# Shaping a nanobody against a PadR family regulator

The target is a DNA-binding transcriptional regulator of the PadR family, possibly just one domain of it.

Target sequence: MFGAGDLRFVILQLISEKPSHGYEIIKSIQERLGGMYAPSPGVVYPMLTMLEEMGHATVVSEGARKLYTITEEGSKALAENKAVVEALFARMDRTRTEQANDRAPQIERAVENFRMALRMKAGPLTTEQIHAITDIIDAAAKQIERV

The binding site combines the target's N-terminus, a short strand with its flanking loops, and a helix near the C-terminus. The binder is a 126-residue nanobody.

Starting sequence: EVQLVESGGGLVQPGGSLRLSCAASGFTLSSGTNSWVRQAPGKGLEWIGRIDSDGFIMYNPSLKSLVTISRDNSKNTLYLQMNSLRAEDTATYYCAREDDDSSGLLGWLSGEVDYWGQGTTVTVSS

This is the structural model for those sequences.
């Protein structure tokens, strides 16, 4: 989806709009991408630590959670990289729009199940298995054409 | 030698939580795409979700509120956190590595090698 350098600007922009906890940042990115994609905590939290170490964000402990607020230097970094930030958010908006105009999530789930079923076949396929799988796929394609 | 080893399965009561682990050796998890898949007894495979090299996760919409996928690159380990477990979540849970790809199917057809763990069994029972 994004490289590490790109994600820091997305995070900076989000905390500039509202001081946020890490889980809120993950949720905001997920919602902005249309709901199916989310960044892992394992990517977001190290990025937040890096932003704090760079002086672009400050952190306040609120019990077990940390609240991240953009600094003057972070705001300056956003302003200096305005074109990149705008391009990143435009790409996120295109992804959301494409999901809204895409086929139903139920079809995507079914395609992923089908893909995993194929990939779980251990070792080389026999000729009989190849023919059987081919017949299934061909039949599905014919039926889809009639929908 | 490339290996994926799932662990953390066991018996859990309905409503409970469980974290599964998938330890990878012989390759770096963050260099490609990794997936969680499950299979209930007597049922077909159900894809749970995948995490790409950038650390972005795509979830099965039916399971999104139930599960969280994460990756710890320092331990080369993939995790599946499951909450509010139900009897129908009883299954063998597998982690998998797709060697490369944007489509998966084309890579598989071209002879790309996938790696699968042996699975870890989760039983949800009162």
């Amino acid at each position: 989806m994004f490289g590490a350098g790109d994600l820091r600007f997305v995070i900076l922009q989000l905390i500039s709009e509202k001081p946020s906890h890490g889980y809120e940042i993950i949720k905001s990115i997920q919602e902005r991408l249309g709901g199916m994609y989310a960044p892992s905590p394992g990517v977001v939290y190290p990025m937040l630590t890096m932003l704090e170490e760079m002086g672009h964000a400050t952190v306040v402990s609120e019990g077990a959670r940390k609240l991240y607020t953009i600094t003057e230097e972070g705001s300056k970094a956003l302003a200096e990289n305005k074109a990149v930030v705008e391009a990143l958010f435009a790409r996120m908006d295109r992804t959301r729009t494409e999901q809204a105009n895409d086929r139903a999530p139920q079809i995507e789930r079914a395609v992923e199940n089908f893909r995993m079923a194929l990939r779980m076949k251990a070792g080389p396929l026999t000729t009989e298995q190849i023919h059987a799988i081919t017949d299934i796929i061909d039949a599905a394609a014919k039926q889809i054409e009639r929908v | 030698e490339v290996q994926l080893v799932e662990s953390g399965g066991g018996l859990v009561q309905p409503g409970g939580s469980l974290r599964l682990s998938c330890a990878a050796s012989g390759f770096t998890l963050s260099s490609g795409t990794n997936s969680w898949v499950r299979q209930a007894p007597g049922k077909g495979l159900e894809w749970i979700g995948r995490i790409d090299s950038d650390g972005f996760i795509m979830y099965n919409p039916s399971l999104k509120s139930l599960v969280t996928i994460s990756r710890d690159n320092s331990k080369n380990t993939l995790y599946l956190q499951m909450n509010s477990l139900r009897a129908e979540d009883t299954a063998t849970y597998y982690c998998a590595r797709e060697d490369d790809d944007s489509s998966g199917l084309l890579g598989w057809l071209s002879g790309e090698v996938d790696y699968w763990g042996q699975g870890t069994t989760v039983t949800v029972s009162s």

Numbering is sequential along each chain, not by an antibody scheme. All structures and binding effects here are computed, not measured.

At the start, the binder's CDR2 pairs with the target's strand, while its framework and CDR3 lie against the helix. Each step mutates the running best, initially this starting design.

## Step 1: Position 50

Problem: Does the variant with R to F at position 50 bind less well than the running best?

Solution: Yes, it is predicted to bind less well. In CDR2, R50 forms a salt bridge with target E112, despite the like charge of target R115 nearby. F cannot pair with a charge, which may explain the loss, but the variant could not be placed reliably on the target. R50 stays.

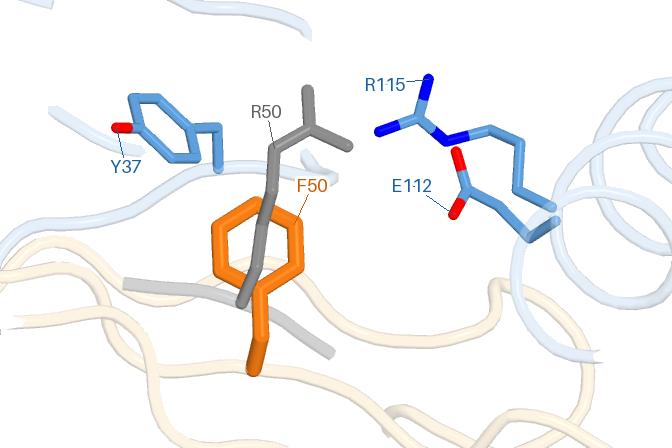
R to F at position 50 near target Y37, E112 and R115, with the old side chain gray, the new one orange and the target blue. Here and below, any dashes link polar atoms that lie close in one sampled model; the text follows the consensus of the predictions, so the two can differ.

## Step 2: Positions 51 and 58

Problem: Would I to V at position 51, with M to W at position 58, be a gain or a loss for binding?

Solution: A predicted loss. In CDR2, I51 only grazes target S40, while M58 rests against target M36, Y37 and E108. A rigid ring may fit poorly where flexible M sits, but the variant has no trustworthy binding geometry, and neither mutation can be blamed alone. Both are dropped.

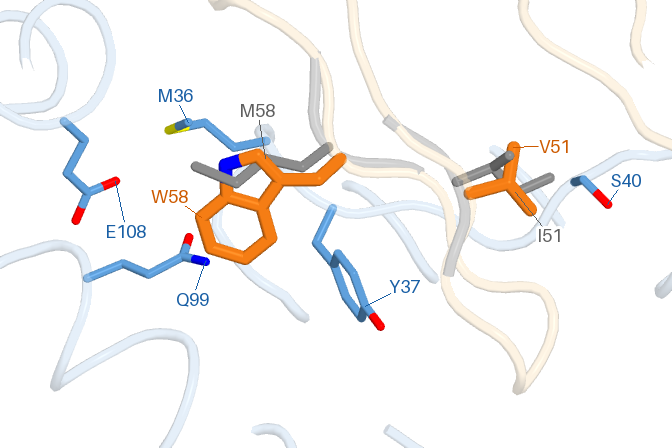
I to V at position 51 and M to W at position 58, with target M36, Y37, S40 and E108.

## Step 3: Position 104

Problem: What's the likely effect of G to Y at position 104?

Solution: Likely no real change. G104 in CDR3 brushes target R115 and R119, and the much larger Y finds no lasting partner. G104 stays.

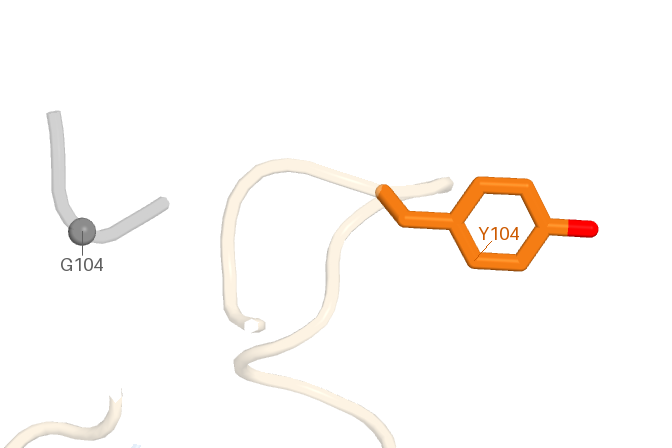
G to Y at position 104, with the old binder overlaid on the new pose.

## Step 4: Position 105

Problem: Does L to Y at position 105 compromise recognition of the target?

Solution: No, predicted recognition is about the same. L105 in CDR3 lightly touches target R115 and L118. Y settles against L118, but binder W116 loses contact with target M116, so the effects may cancel. L105 stays.

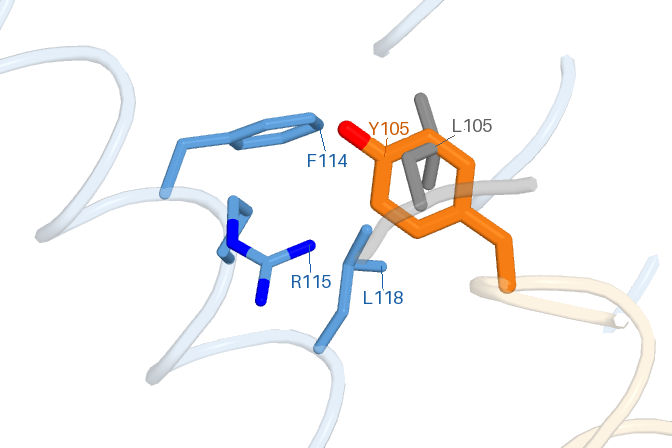
L to Y at position 105, with target F114, R115 and L118.

## Step 5: Position 106

Problem: Is the interaction likely to be reinforced by L to R at position 106?

Solution: Yes, the prediction is a reinforced interaction. Neither side chain at this CDR3 position holds a steady contact with the target. Elsewhere, binder L105 gains contact with target R119, and binder L45 loses a backbone hydrogen bond to target N113. These shifts do not clearly explain the gain. R106 is carried forward.

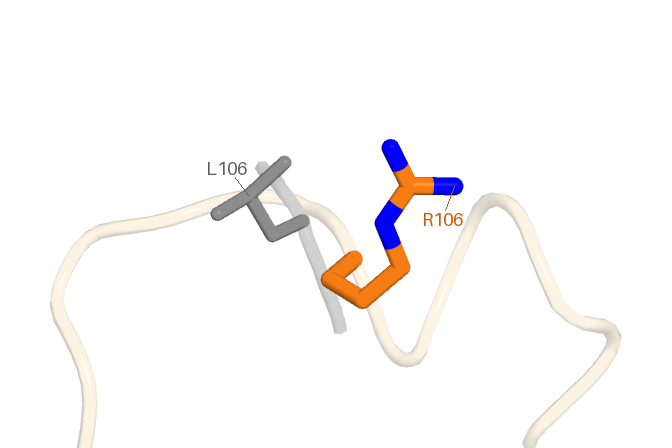
L to R at position 106, with no target residue near enough to draw.

## Step 6: Positions 55 and 56

Problem: Give a verdict on G to E at position 55 with F to M at position 56: tighter, looser or the same binding?

Solution: Tighter, as modelled. In CDR2, E55 keeps the backbone pairing with target S40, adds another hydrogen bond to it, and leans on S40 and V43. M56 retains target M1, F2, A38 and P39 but gives up L7, I29 and L33.

Binder L45 regains its bond to target N113, binder K64 meets target G35, and binder D54 loses its bond to target M1. Having a side chain at 55 may outweigh the losses, though the mutations are not separated here. Both are carried forward.

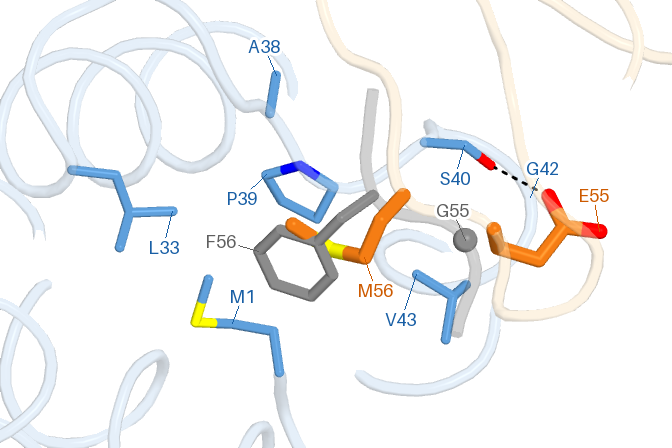
G to E at position 55 and F to M at position 56, with target M1, L33, A38, P39, S40 and V43.

## Step 7: Positions 55 and 58

Problem: Does the variant with E to G at position 55 and M to Y at position 58 bind less well than the running best?

Solution: Yes, its computed binding is weaker. G55 keeps only the backbone pairing with target S40 and no longer reaches V43. Y58 still lies against target M36 and Y37 and adds a hydrogen bond to E108. Removing the side chain at 55 is a plausible cause, but the ring at 58 may also cost something. Neither is kept.

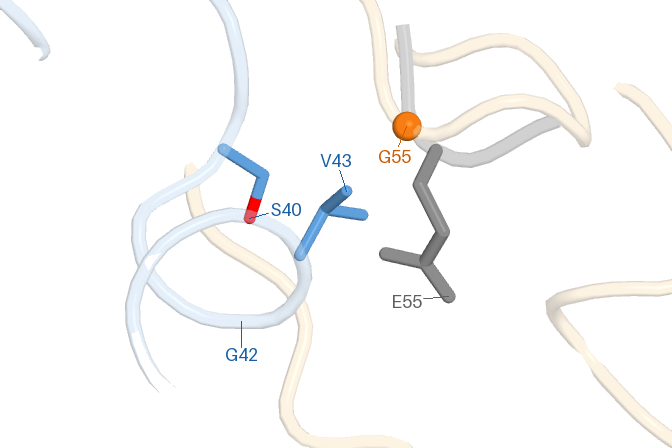
E to G at position 55, with target S40, G42 and V43.

## Step 8: Position 56

Problem: Would M to W at position 56 be a gain or a loss for binding?

Solution: A predicted gain. W keeps the contacts with target M1, F2, A38 and P39 and also reaches L33, while binder P61 picks up target R109. The rigid ring may suit this mostly nonpolar patch better than flexible M, which need not mean that bulk is required. W56 joins the running best.

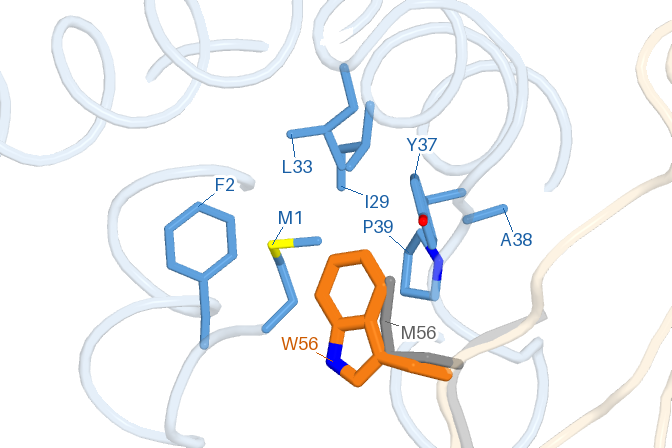
M to W at position 56, with target M1, F2, L33, A38 and P39.

## Step 9: Positions 58 and 114

Problem: What's the likely effect of M to Y at position 58 with D to Q at position 114?

Solution: A loss in binding is expected. Y58 keeps target Y37 but lets go of M36 and E108. In CDR3, neutral Q114 loses the salt bridge that D makes with target R119 and finds no replacement. Backbone hydrogen bonds from binder S103 and G104 to target R115 and R119 also disappear. Either mutation could be responsible, and both are dropped.

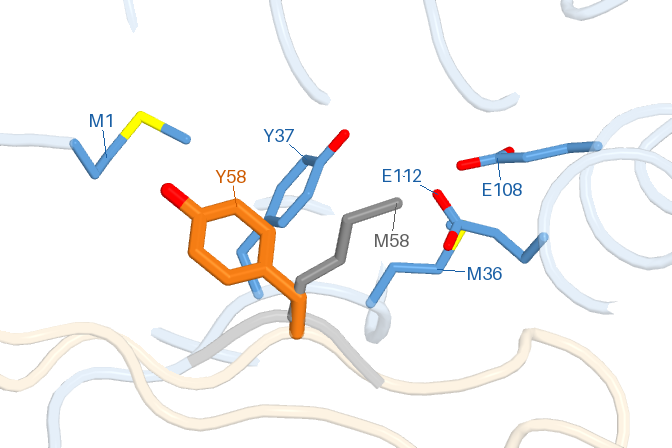
M to Y at position 58, with target M36, Y37 and E108.

## Step 10: Positions 113 and 114

Problem: Does V to T at position 113, with D to T at position 114, compromise recognition?

Solution: No, predicted recognition improves. Position 113 in CDR3 has no stable target contact before or after. T114 stays against target R119, trading the salt bridge for a hydrogen bond, which suggests that a negative charge is not essential here. The contacts do not show why the pair does better. Both mutations are carried forward.

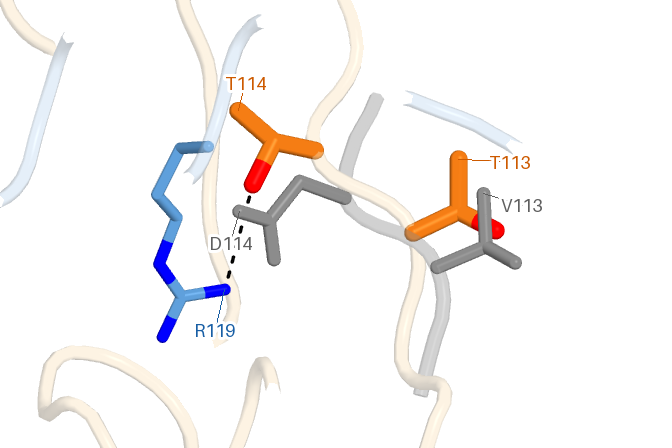
V to T at position 113 and D to T at position 114, with target R119.

## Step 11: Position 51

Problem: Is the interaction likely to be reinforced by I to S at position 51?

Solution: No, it is predicted to be undermined. I51 only skims target S40, and S makes no persistent contact. Binder D100 even gains a salt bridge with target R119, so the interface offers little explanation. The larger, nonpolar I may support CDR2 from within. I51 stays.

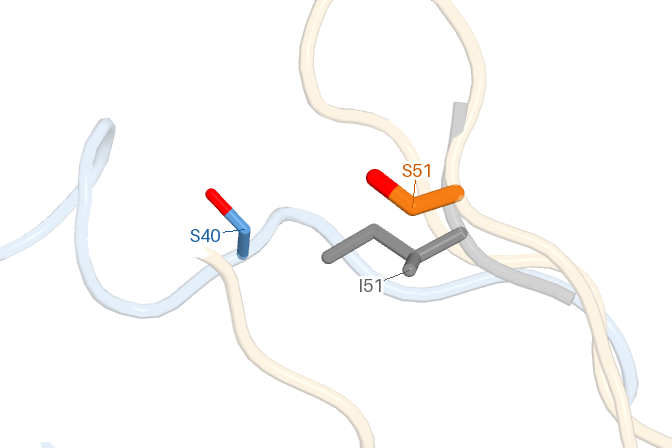
I to S at position 51, with target S40.

## Step 12: Positions 56 and 108

Problem: Give a verdict on W to V at position 56 with W to K at position 108: tighter, looser or the same binding?

Solution: About the same, by prediction. V56 retains only target M1 from the broad patch that W covers. In CDR3, W108 lies against target L118, R119 and L125 and bonds to the L118 backbone, whereas K hardly reaches R119. Binder W47 gains target M36, but the contacts do not explain why so much lost packing is tolerated. Both W residues stay.

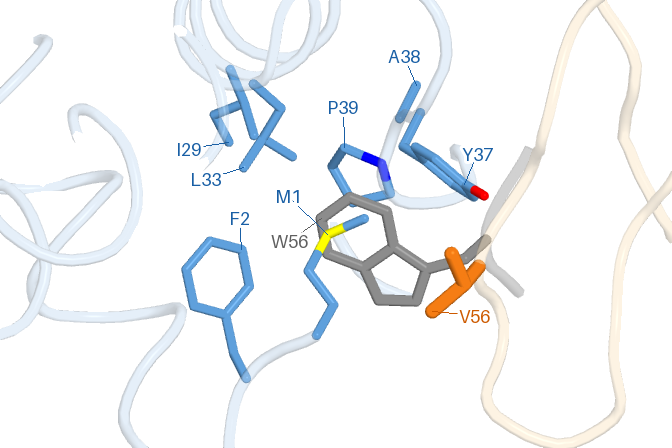
W to V at position 56, with target M1, F2, L33, Y37, A38 and P39.

## Step 13: Positions 35 and 50

Problem: Does the variant with S to G at position 35 and R to L at position 50 bind less well than the running best?

Solution: Yes, it is predicted to bind far less well. G35 in CDR1 loses a faint contact with target M116, and nonpolar L50 loses the salt bridge to target E112. Binder W47 also parts from target R109 and M116, and binder P61 from R109. Together with step 1, this points to the missing salt bridge, although G35 may contribute. Neither is kept.

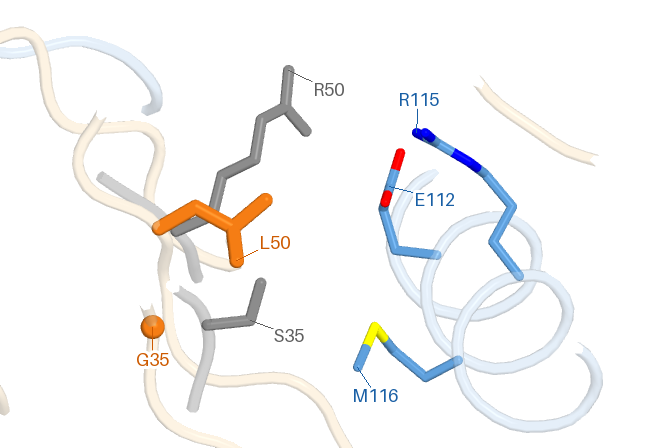
S to G at position 35 and R to L at position 50, with target E112, R115 and M116.

## Step 14: Position 104

Problem: Would G to P at position 104 be a gain or a loss for binding?

Solution: Neither one, as computed. P turns a glancing contact with target R115 into firmer packing, but binder S103 loses its backbone hydrogen bond to that residue. The trade may be roughly even. G104 stays.

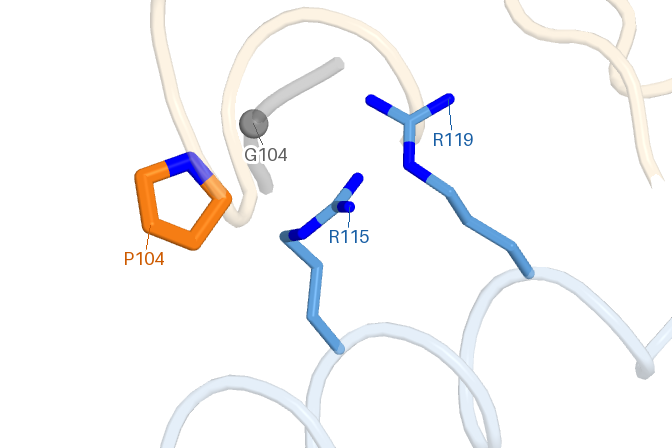
G to P at position 104, with target R115 and R119.

## Step 15: Position 55

Problem: What's the likely effect of E to I at position 55?

Solution: Likely no real change. I55 preserves the backbone pairing with target S40, loses the other hydrogen bonds to it, and rests on target G3 and A4 instead of G42 and V43. Nonpolar packing may substitute for the polar contacts. E55 stays.

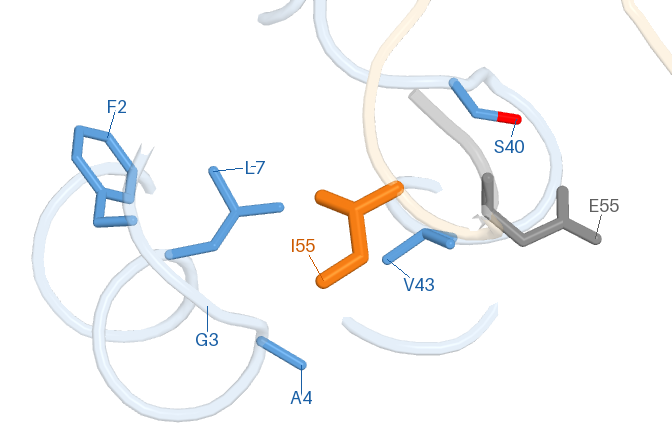
E to I at position 55, with the old binder overlaid on the new pose, near target G3, A4, S40 and V43.

## What this target wants

The overall best is the design from step 10, carrying E55, W56, R106, T113 and T114. Its predicted binding is far better than the start's, and its modelled interface is moderately confident.

Final sequence: EVQLVESGGGLVQPGGSLRLSCAASGFTLSSGTNSWVRQAPGKGLEWIGRIDSDEWIMYNPSLKSLVTISRDNSKNTLYLQMNSLRAEDTATYYCAREDDDSSGLRGWLSGETTYWGQGTTVTVSS

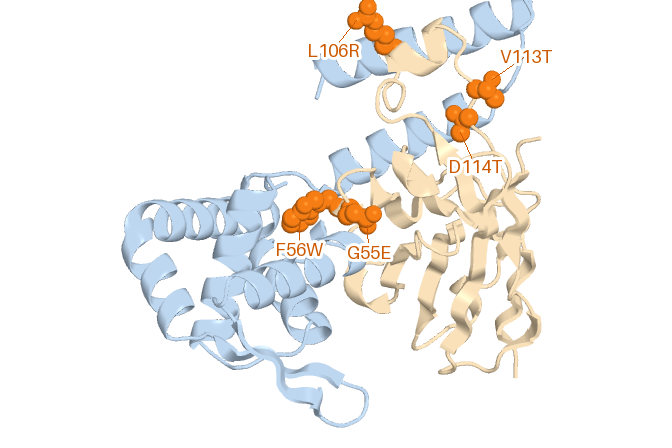
The final complex, with the target pale blue, the binder pale orange and the side chains that differ from the start as orange spheres.

Along the target's strand and its flanks, the predictions favor backbone pairing through binder positions 55, 57 and 59. Position 55 appears to benefit from a side chain, with E and I about equal. W does better than M at 56, although V is tolerated alongside K108.

Along the target's helix, they favor a positive R50 facing target E112 and a small polar T114 beside target R119, tested together with T113. Binder V37, L45, W47 and W116 supply nonpolar packing around target M116 and M120, and binder E98 pairs with target R115 and R119, though none of these is varied. R is preferred to L at 106 without a steady target contact.

The predictions argue against a nonpolar residue at 50 and against shrinking I51 to S. More tentatively, they favor flexible M over aromatic rings at 58, which appear only in paired mutations and lose each time.